Side-chain swaps in a nanobody against a peptidoglycan recognition protein

The target is a peptidoglycan recognition protein family domain-containing protein from Pleuronectes platessa.

Target sequence: MEQNVKIVSRAQWQAAPPKQRERLKSLARRVVIHHTATPSCRGLKKCKEQIFSIQRGHMTERGFSDIGYNFLVEGGGIVFEGRGWGVVGAHSKGNNHDSLGIAFIGNFNMGNLSRKSGIPLPGRRNGNRCC

Starting nanobody binder (numbered sequentially, not by an antibody scheme): EVQLVESGGGLVQPGGSLRLSCAASGRTFSTLFYGWFRQAPGKGRELVASINGSGDNTYYPDSVEGRFTISRDNAKRMVYLQMNSLRAEDTAVYYCAALVLPTLSSLARYWGQGTQVTVSS

All structures and outcomes here are model predictions, and none has been tested by experiment.

Trial 1. In the starting binder, Phe29 rests on target Arg30 and Val31, Asn57 on target Phe108, and Leu101 on target Val31 and Ile102. Is F29S/N57S/L101A bad news for binding? Result: Yes, the prediction is far worse. The variant finds no reliable pose. Shrinking three side chains probably removes too much packing, though no single swap can be blamed. The starting design remains the parent sequence, on which the next trial builds.

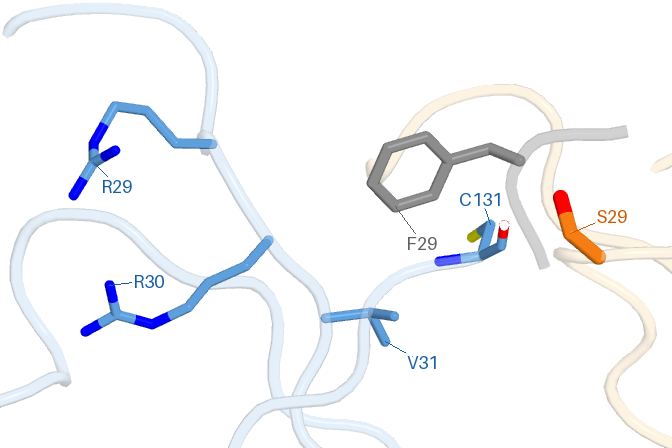
F29S is overlaid on the earlier pose near target Arg29, Arg30 and Val31, with the old side chain gray, the new one orange and target residues blue. Dashes in these pictures mark polar contacts in a single prediction; the description keeps to bonds found in a majority of the models.

Trial 2. Binder Asp56 has no lasting contact, Tyr59 lies against target Arg42 and Gly75, and Leu101 meets target Val31 and Ile102. How would you describe the impact of D56K/Y59W/L101F on binding? Result: Strongly negative, the model predicts, so the parent sequence stays. The binder cannot be placed with confidence. The larger rings may crowd the interface, but their effect cannot be separated from the charge reversal.

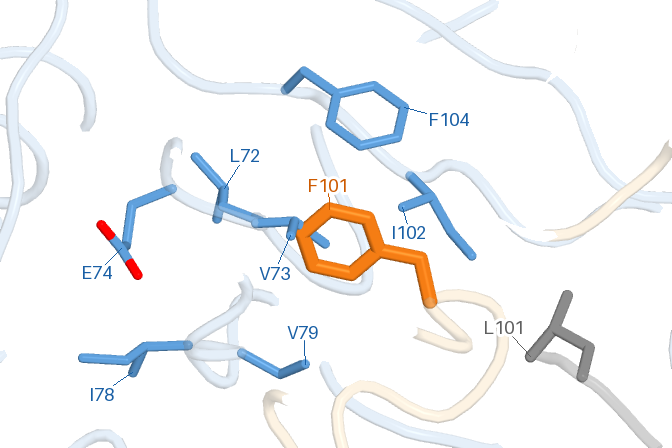
L101F is overlaid on the earlier pose near target Val73, Val79, Ile102 and Phe104.

Trial 3. Leu99, in the binder's CDR3 loop, sits against target Val5 and Val79. Tighter or looser binding after L99H? Result: Much looser, by prediction, and the swap is dropped. No dependable pose emerges. A polar ring is probably a poor substitute for leucine against two hydrophobic valines.

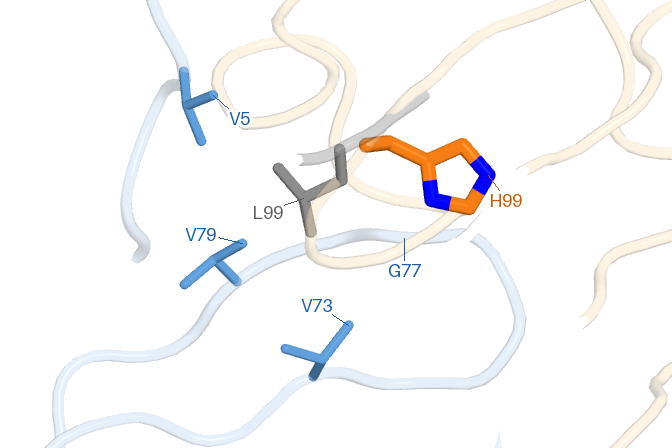
L99H is overlaid on the earlier pose near target Val5, Val73 and Val79.

Trial 4. In CDR3, Leu107 contacts target Val5, Ile7, Val79 and Trp85, while Ala108 grazes target Glu2, Gln3 and Val5. Is L107M/A108K bad news for binding? Result: No, the prediction improves, and both swaps enter the parent sequence. Met107 trades target Ile7 for Phe71 and keeps its other partners. Lys108 forms a salt bridge with target Glu2 and a hydrogen bond to target Asn4, and binder Tyr110 gains a hydrogen bond to that same glutamate. Flexible hydrophobic packing, charge pairing or both could explain the gain.

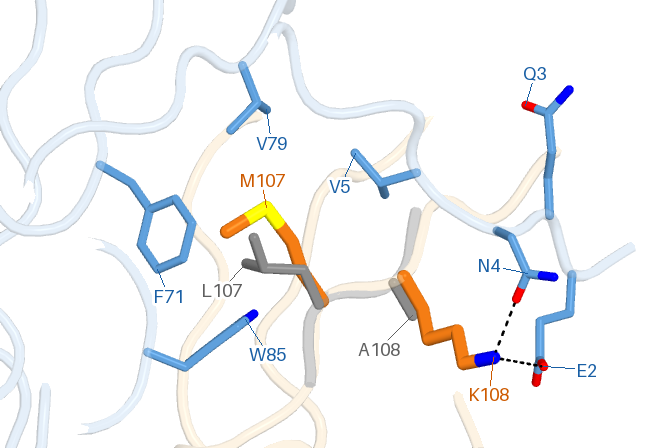
L107M/A108K is shown with target Glu2, Asn4, Val5, Phe71, Val79 and Trp85.

Trial 5. Asn52, in the binder's CDR2, leans on target Phe104. What impact does N52E have on binding? Result: Positive, according to the model, and the swap is carried forward. Glu52 keeps that contact and reaches target His35, with both packing and a hydrogen bond. Binder Asn57 now bonds to the histidine too. The longer side chain probably puts a good hydrogen-bond acceptor within reach of the ring.

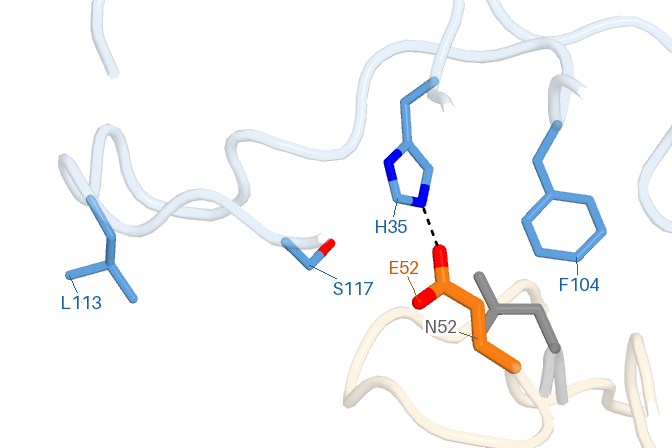
N52E is shown with target His35 and Phe104.

Trial 6. Binder Asn57 hydrogen-bonds to target His35 and touches Phe108, while Leu104 in CDR3 lies along target Ala28 to Val31. Tighter or looser after N57R/L104V? Result: Predicted binding is far looser, so the parent sequence stands. The pose shifts, with Arg57 against target Met110 and Leu113 and Val104 against target Leu27. Binder Ser50 loses its bond to target Gly75. Either swap could unseat the binder, since both positions give up their original partners.

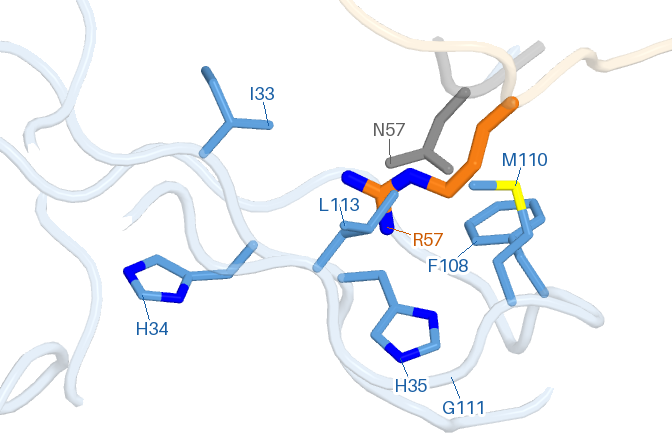
N57R is shown with target His35, Phe108, Met110 and Leu113.

Trial 7. Binder Leu104 covers target Ala28, Arg29, Arg30 and Val31. Is L104F bad news for binding? Result: Yes, the prediction is worse, and leucine stays. The new ring touches the same four residues, so the contacts do not explain the loss. Leucine's shape may simply fit this stretch better.

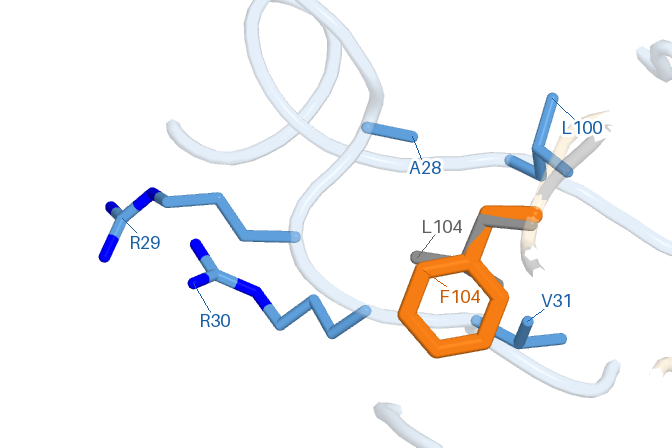
L104F is shown with target Ala28, Arg29, Arg30 and Val31.

Trial 8. In CDR1, Phe29 now only brushes target Arg29 to Val31, and Phe33 rests on target Val73 and Gly77. Ser106 in CDR3 grazes target Trp85. How would you describe the impact of F29L/F33V/S106T? Result: Strongly negative in the model, and none is kept. Leu29 has no stable partner, Val33 meets target Phe104, and Thr106 still only grazes the tryptophan. The binder shifts, and its Leu104 loses target Val31. Valine may be too short at position 33, but this trial does not isolate it.

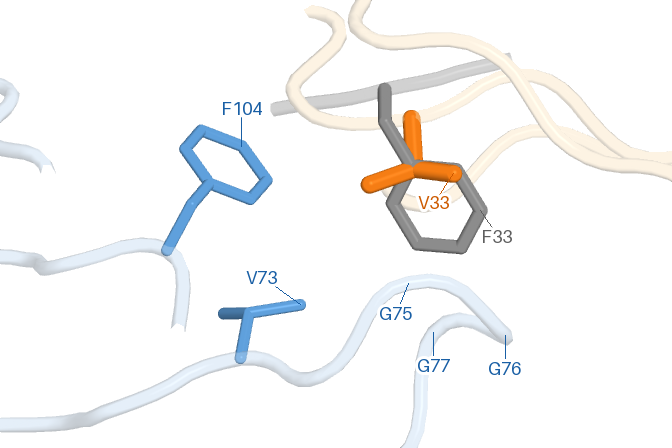
F33V is shown with target Val73, Gly77 and Phe104.

Trial 9. Binder Ser30 skims target Val31, Thr58 has no regular partner, and Arg109 hydrogen-bonds to the backbones of target Gln3 and Gly77. Tighter or looser after S30N/T58L/R109Y? Result: Neither, really, in the prediction, so the parent sequence is unchanged. Asn30 meets target Leu121 and Pro122, and Leu58 pairs its backbone with target Gly111. Tyr109 keeps both bonds and lies against target Val5 and Gly77. However, the pose shifts and binder Phe33 and Ser50 lose contacts, so gains and losses may cancel.

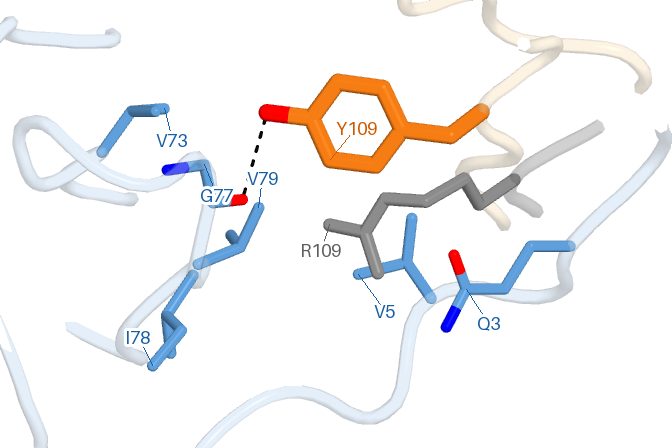
R109Y is shown with target Gln3, Val5 and Gly77.

Trial 10. Binder Phe29 and Ser30 make only glancing contact around target Val31, while Phe33 sits on target Val73 and Gly77. Is F29S/S30N/F33L bad news for binding? Result: No, it is predicted to be good news, and all three join the parent sequence. Ser29 brushes target Ile119 and Pro120, Asn30 meets target Leu121, and Leu33 settles against target Phe104. Binder Leu101 adds target Trp85 and Leu100. Hydrophobic fit may improve, although Val33 reaches the same phenylalanine in trial 8, so that contact alone is no explanation.

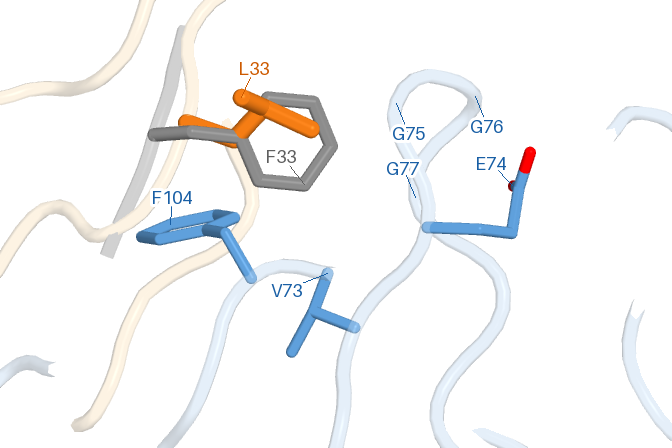
F33L is shown with target Val73, Gly77 and Phe104.

Trial 11. Binder Ser50 hydrogen-bonds to the backbone of target Gly75, Tyr59 lies on target Gly75 and Phe108, and Ser105 lightly touches target Trp85. What impact does S50L/Y59E/S105W have? Result: A large negative one is predicted, and the swaps are discarded. No trustworthy pose is found. Leucine cannot make serine's side-chain hydrogen bond, glutamate replaces an aromatic surface with charge, and tryptophan adds bulk. Any of these could contribute.

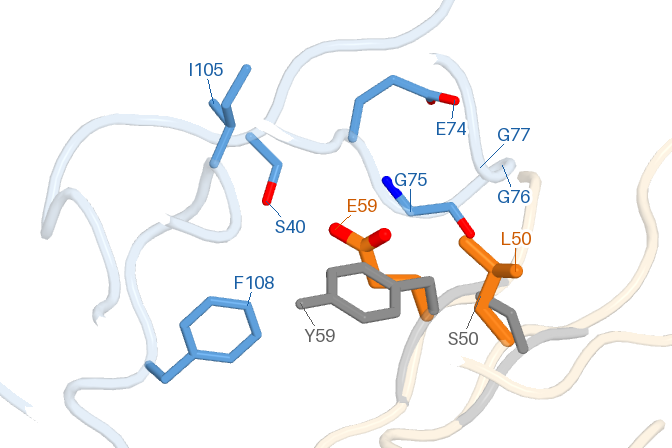
S50L/Y59E is overlaid on the earlier pose near target Glu74, Gly75 and Phe108.

Trial 12. Asn30 in CDR1 rests against target Leu121. Tighter or looser after N30S? Result: Neither, as predicted binding is about the same, and the parent sequence keeps Asn30. Ser30 has no persistent contact, while binder Leu99 gains target Val73. The asparagine's contact seems dispensable, which points to F29S, F33L or both as the source of the gain in trial 10.

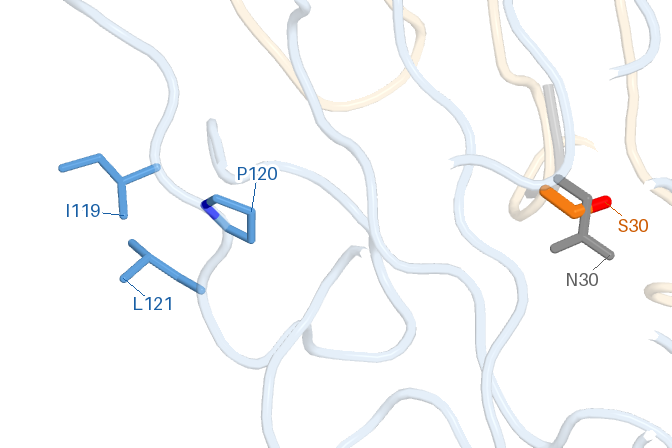
N30S is shown with target Ile119, Pro120 and Leu121.

Trial 13. Binder Glu52 engages target His35 and Phe104, Tyr59 touches target Gly75 and Phe108, and Arg109 bonds to target Gln3 and Gly77. Is E52H/Y59F/R109V bad news for binding? Result: Yes, very bad news by prediction, so the parent sequence holds. In a shifted pose, His52 moves to target Ile119, and Phe59 lies among target Ile33, Phe104, Phe108 and Met110. Val109 touches target Val5 and keeps the bond to Gln3, but not to Gly77. The added hydrophobic contacts apparently fail to make up for the lost hydrogen bonds.

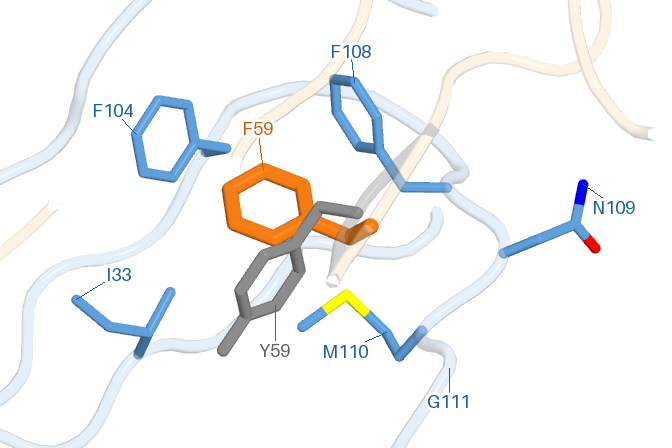
Y59F is shown near target Ile33, Phe104, Phe108 and Met110, with the earlier binder overlaid on the new pose.

Trial 14. Binder Glu52 hydrogen-bonds to target His35 and presses against both it and Phe104. How would you describe the impact of E52N? Result: Strongly negative, the model predicts, and glutamate stays. The binder adopts a different pose, with Asn52 bonding to the backbone of target Val31 and touching Val31 and Ile33. Together with trial 5, this suggests that the glutamate-histidine pairing helps set the binder's orientation.

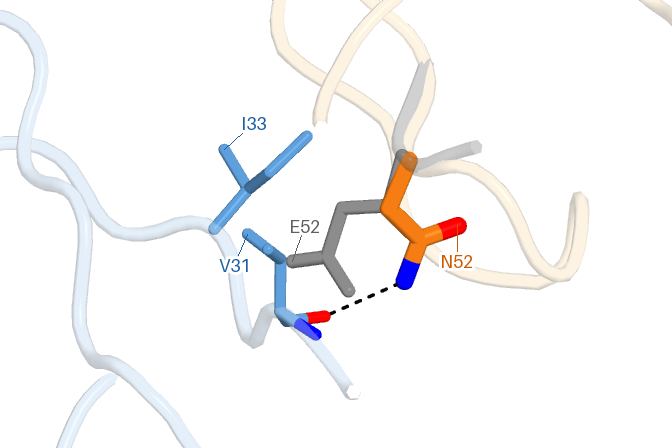
E52N is shown near target Val31 and Ile33, with the earlier binder overlaid on the new pose.

Trial 15. Ser50 in CDR2 hydrogen-bonds to the backbone of target Gly75. Tighter or looser after S50K? Result: Much looser in the model, so serine is retained. Lys50 bonds to the backbones of target Glu74 and Gly75, but the pose moves. Binder Tyr59 loses target Phe108, and binder Leu99 loses target Val79. A long side chain against this glycine loop probably displaces the surrounding packing.

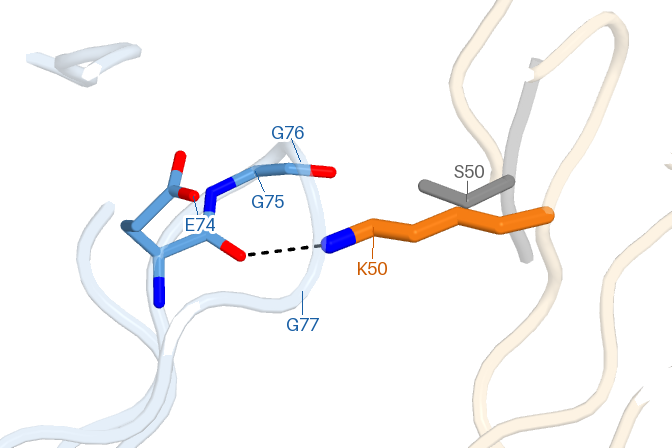
S50K is shown with target Glu74, Gly75, Gly76 and Gly77.

Trial 16. In CDR3, Thr103 has no consistent contact, while Lys108 forms a salt bridge with target Glu2 and bonds to Asn4. Is T103F/K108S bad news for binding? Result: Yes, the prediction is far worse, and neither swap is kept. The pose shifts and Phe103 finds no stable partner. Ser108 hydrogen-bonds to target Glu2, without the salt bridge or the bond to Asn4. Losing the charge pair is a plausible cause, though the new ring could also disturb the loop.

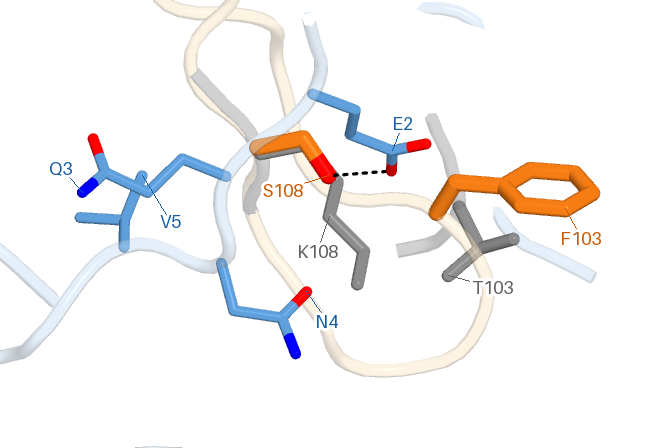
T103F/K108S is shown with target Glu2, Gln3, Asn4 and Val5.

Trial 17. Binder Leu99 sits on target Val5 and Val79, Ser106 grazes target Trp85, and Tyr110 hydrogen-bonds to and lies against target Glu2. What impact does L99E/S106R/Y110S have? Result: Strongly negative, by prediction, leaving the parent sequence in place. Glu99 touches target Val5 and Gly77, Arg106 only grazes the tryptophan, and Ser110 scarcely reaches target Met1 and Glu2. Binder Lys108 loses its salt bridge. A charge on the hydrophobic patch and a weaker hold on target Glu2 may both matter.

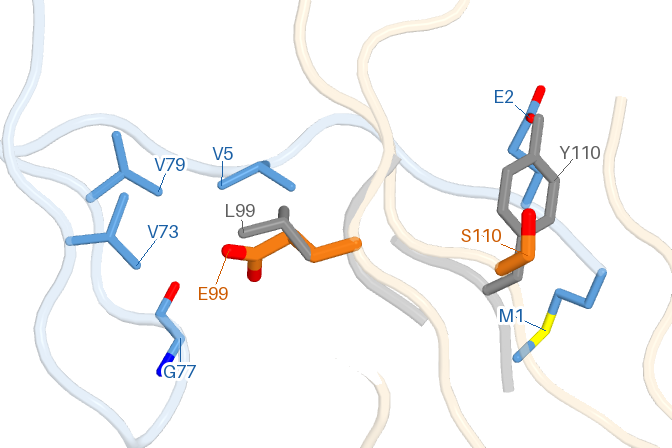
L99E/Y110S is shown with target Met1, Glu2, Val5, Gly77 and Val79.

The best design comes from trial 10 and carries F29S/S30N/F33L/N52E/L107M/A108K. It is predicted to bind far better than the start, with a confidently modelled interface.

Final sequence: EVQLVESGGGLVQPGGSLRLSCAASGRTSNTLLYGWFRQAPGKGRELVASIEGSGDNTYYPDSVEGRFTISRDNAKRMVYLQMNSLRAEDTAVYYCAALVLPTLSSMKRYWGQGTQVTVSS

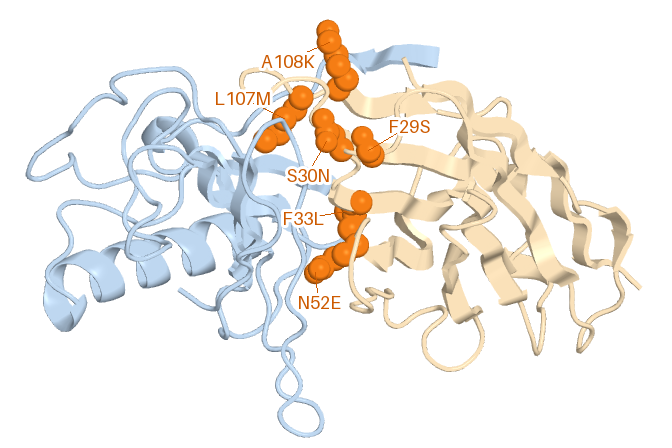
The final complex is shown with the target pale blue, the binder pale orange and the side chains that differ from the start as orange spheres.

The predictions favor a binder with nonaromatic hydrophobic side chains in the middle of CDR3: Leu99 on target Val5 and Val79, Leu101 around target Val31 and Ile102, Leu104 along target Ala28 to Val31, and Met107 by target Phe71 and Trp85. Leu33 in CDR1 does similar work on target Phe104. Single swaps support the leucines at 99 and 104, while the others are judged only in combinations.

Around this core, the predictions favor well-placed polar groups. The clearest are binder Glu52 at target His35 and a small Ser50 at the backbone of target Gly75. Binder Lys108 and Tyr110 appear to suit target Glu2, while binder Arg109 and Trp111 pair their backbones with the target's first strand. Binder Asn57 and Tyr59 cover target Phe108, and binder position 30 accepts serine or asparagine.

The predictions disfavor histidine, and probably other polar or charged residues, at binder position 99, along with lysine at 50, asparagine at 52 and phenylalanine at 104. New contacts bring no predicted gain in these trials when they come with a shift in the binder's pose.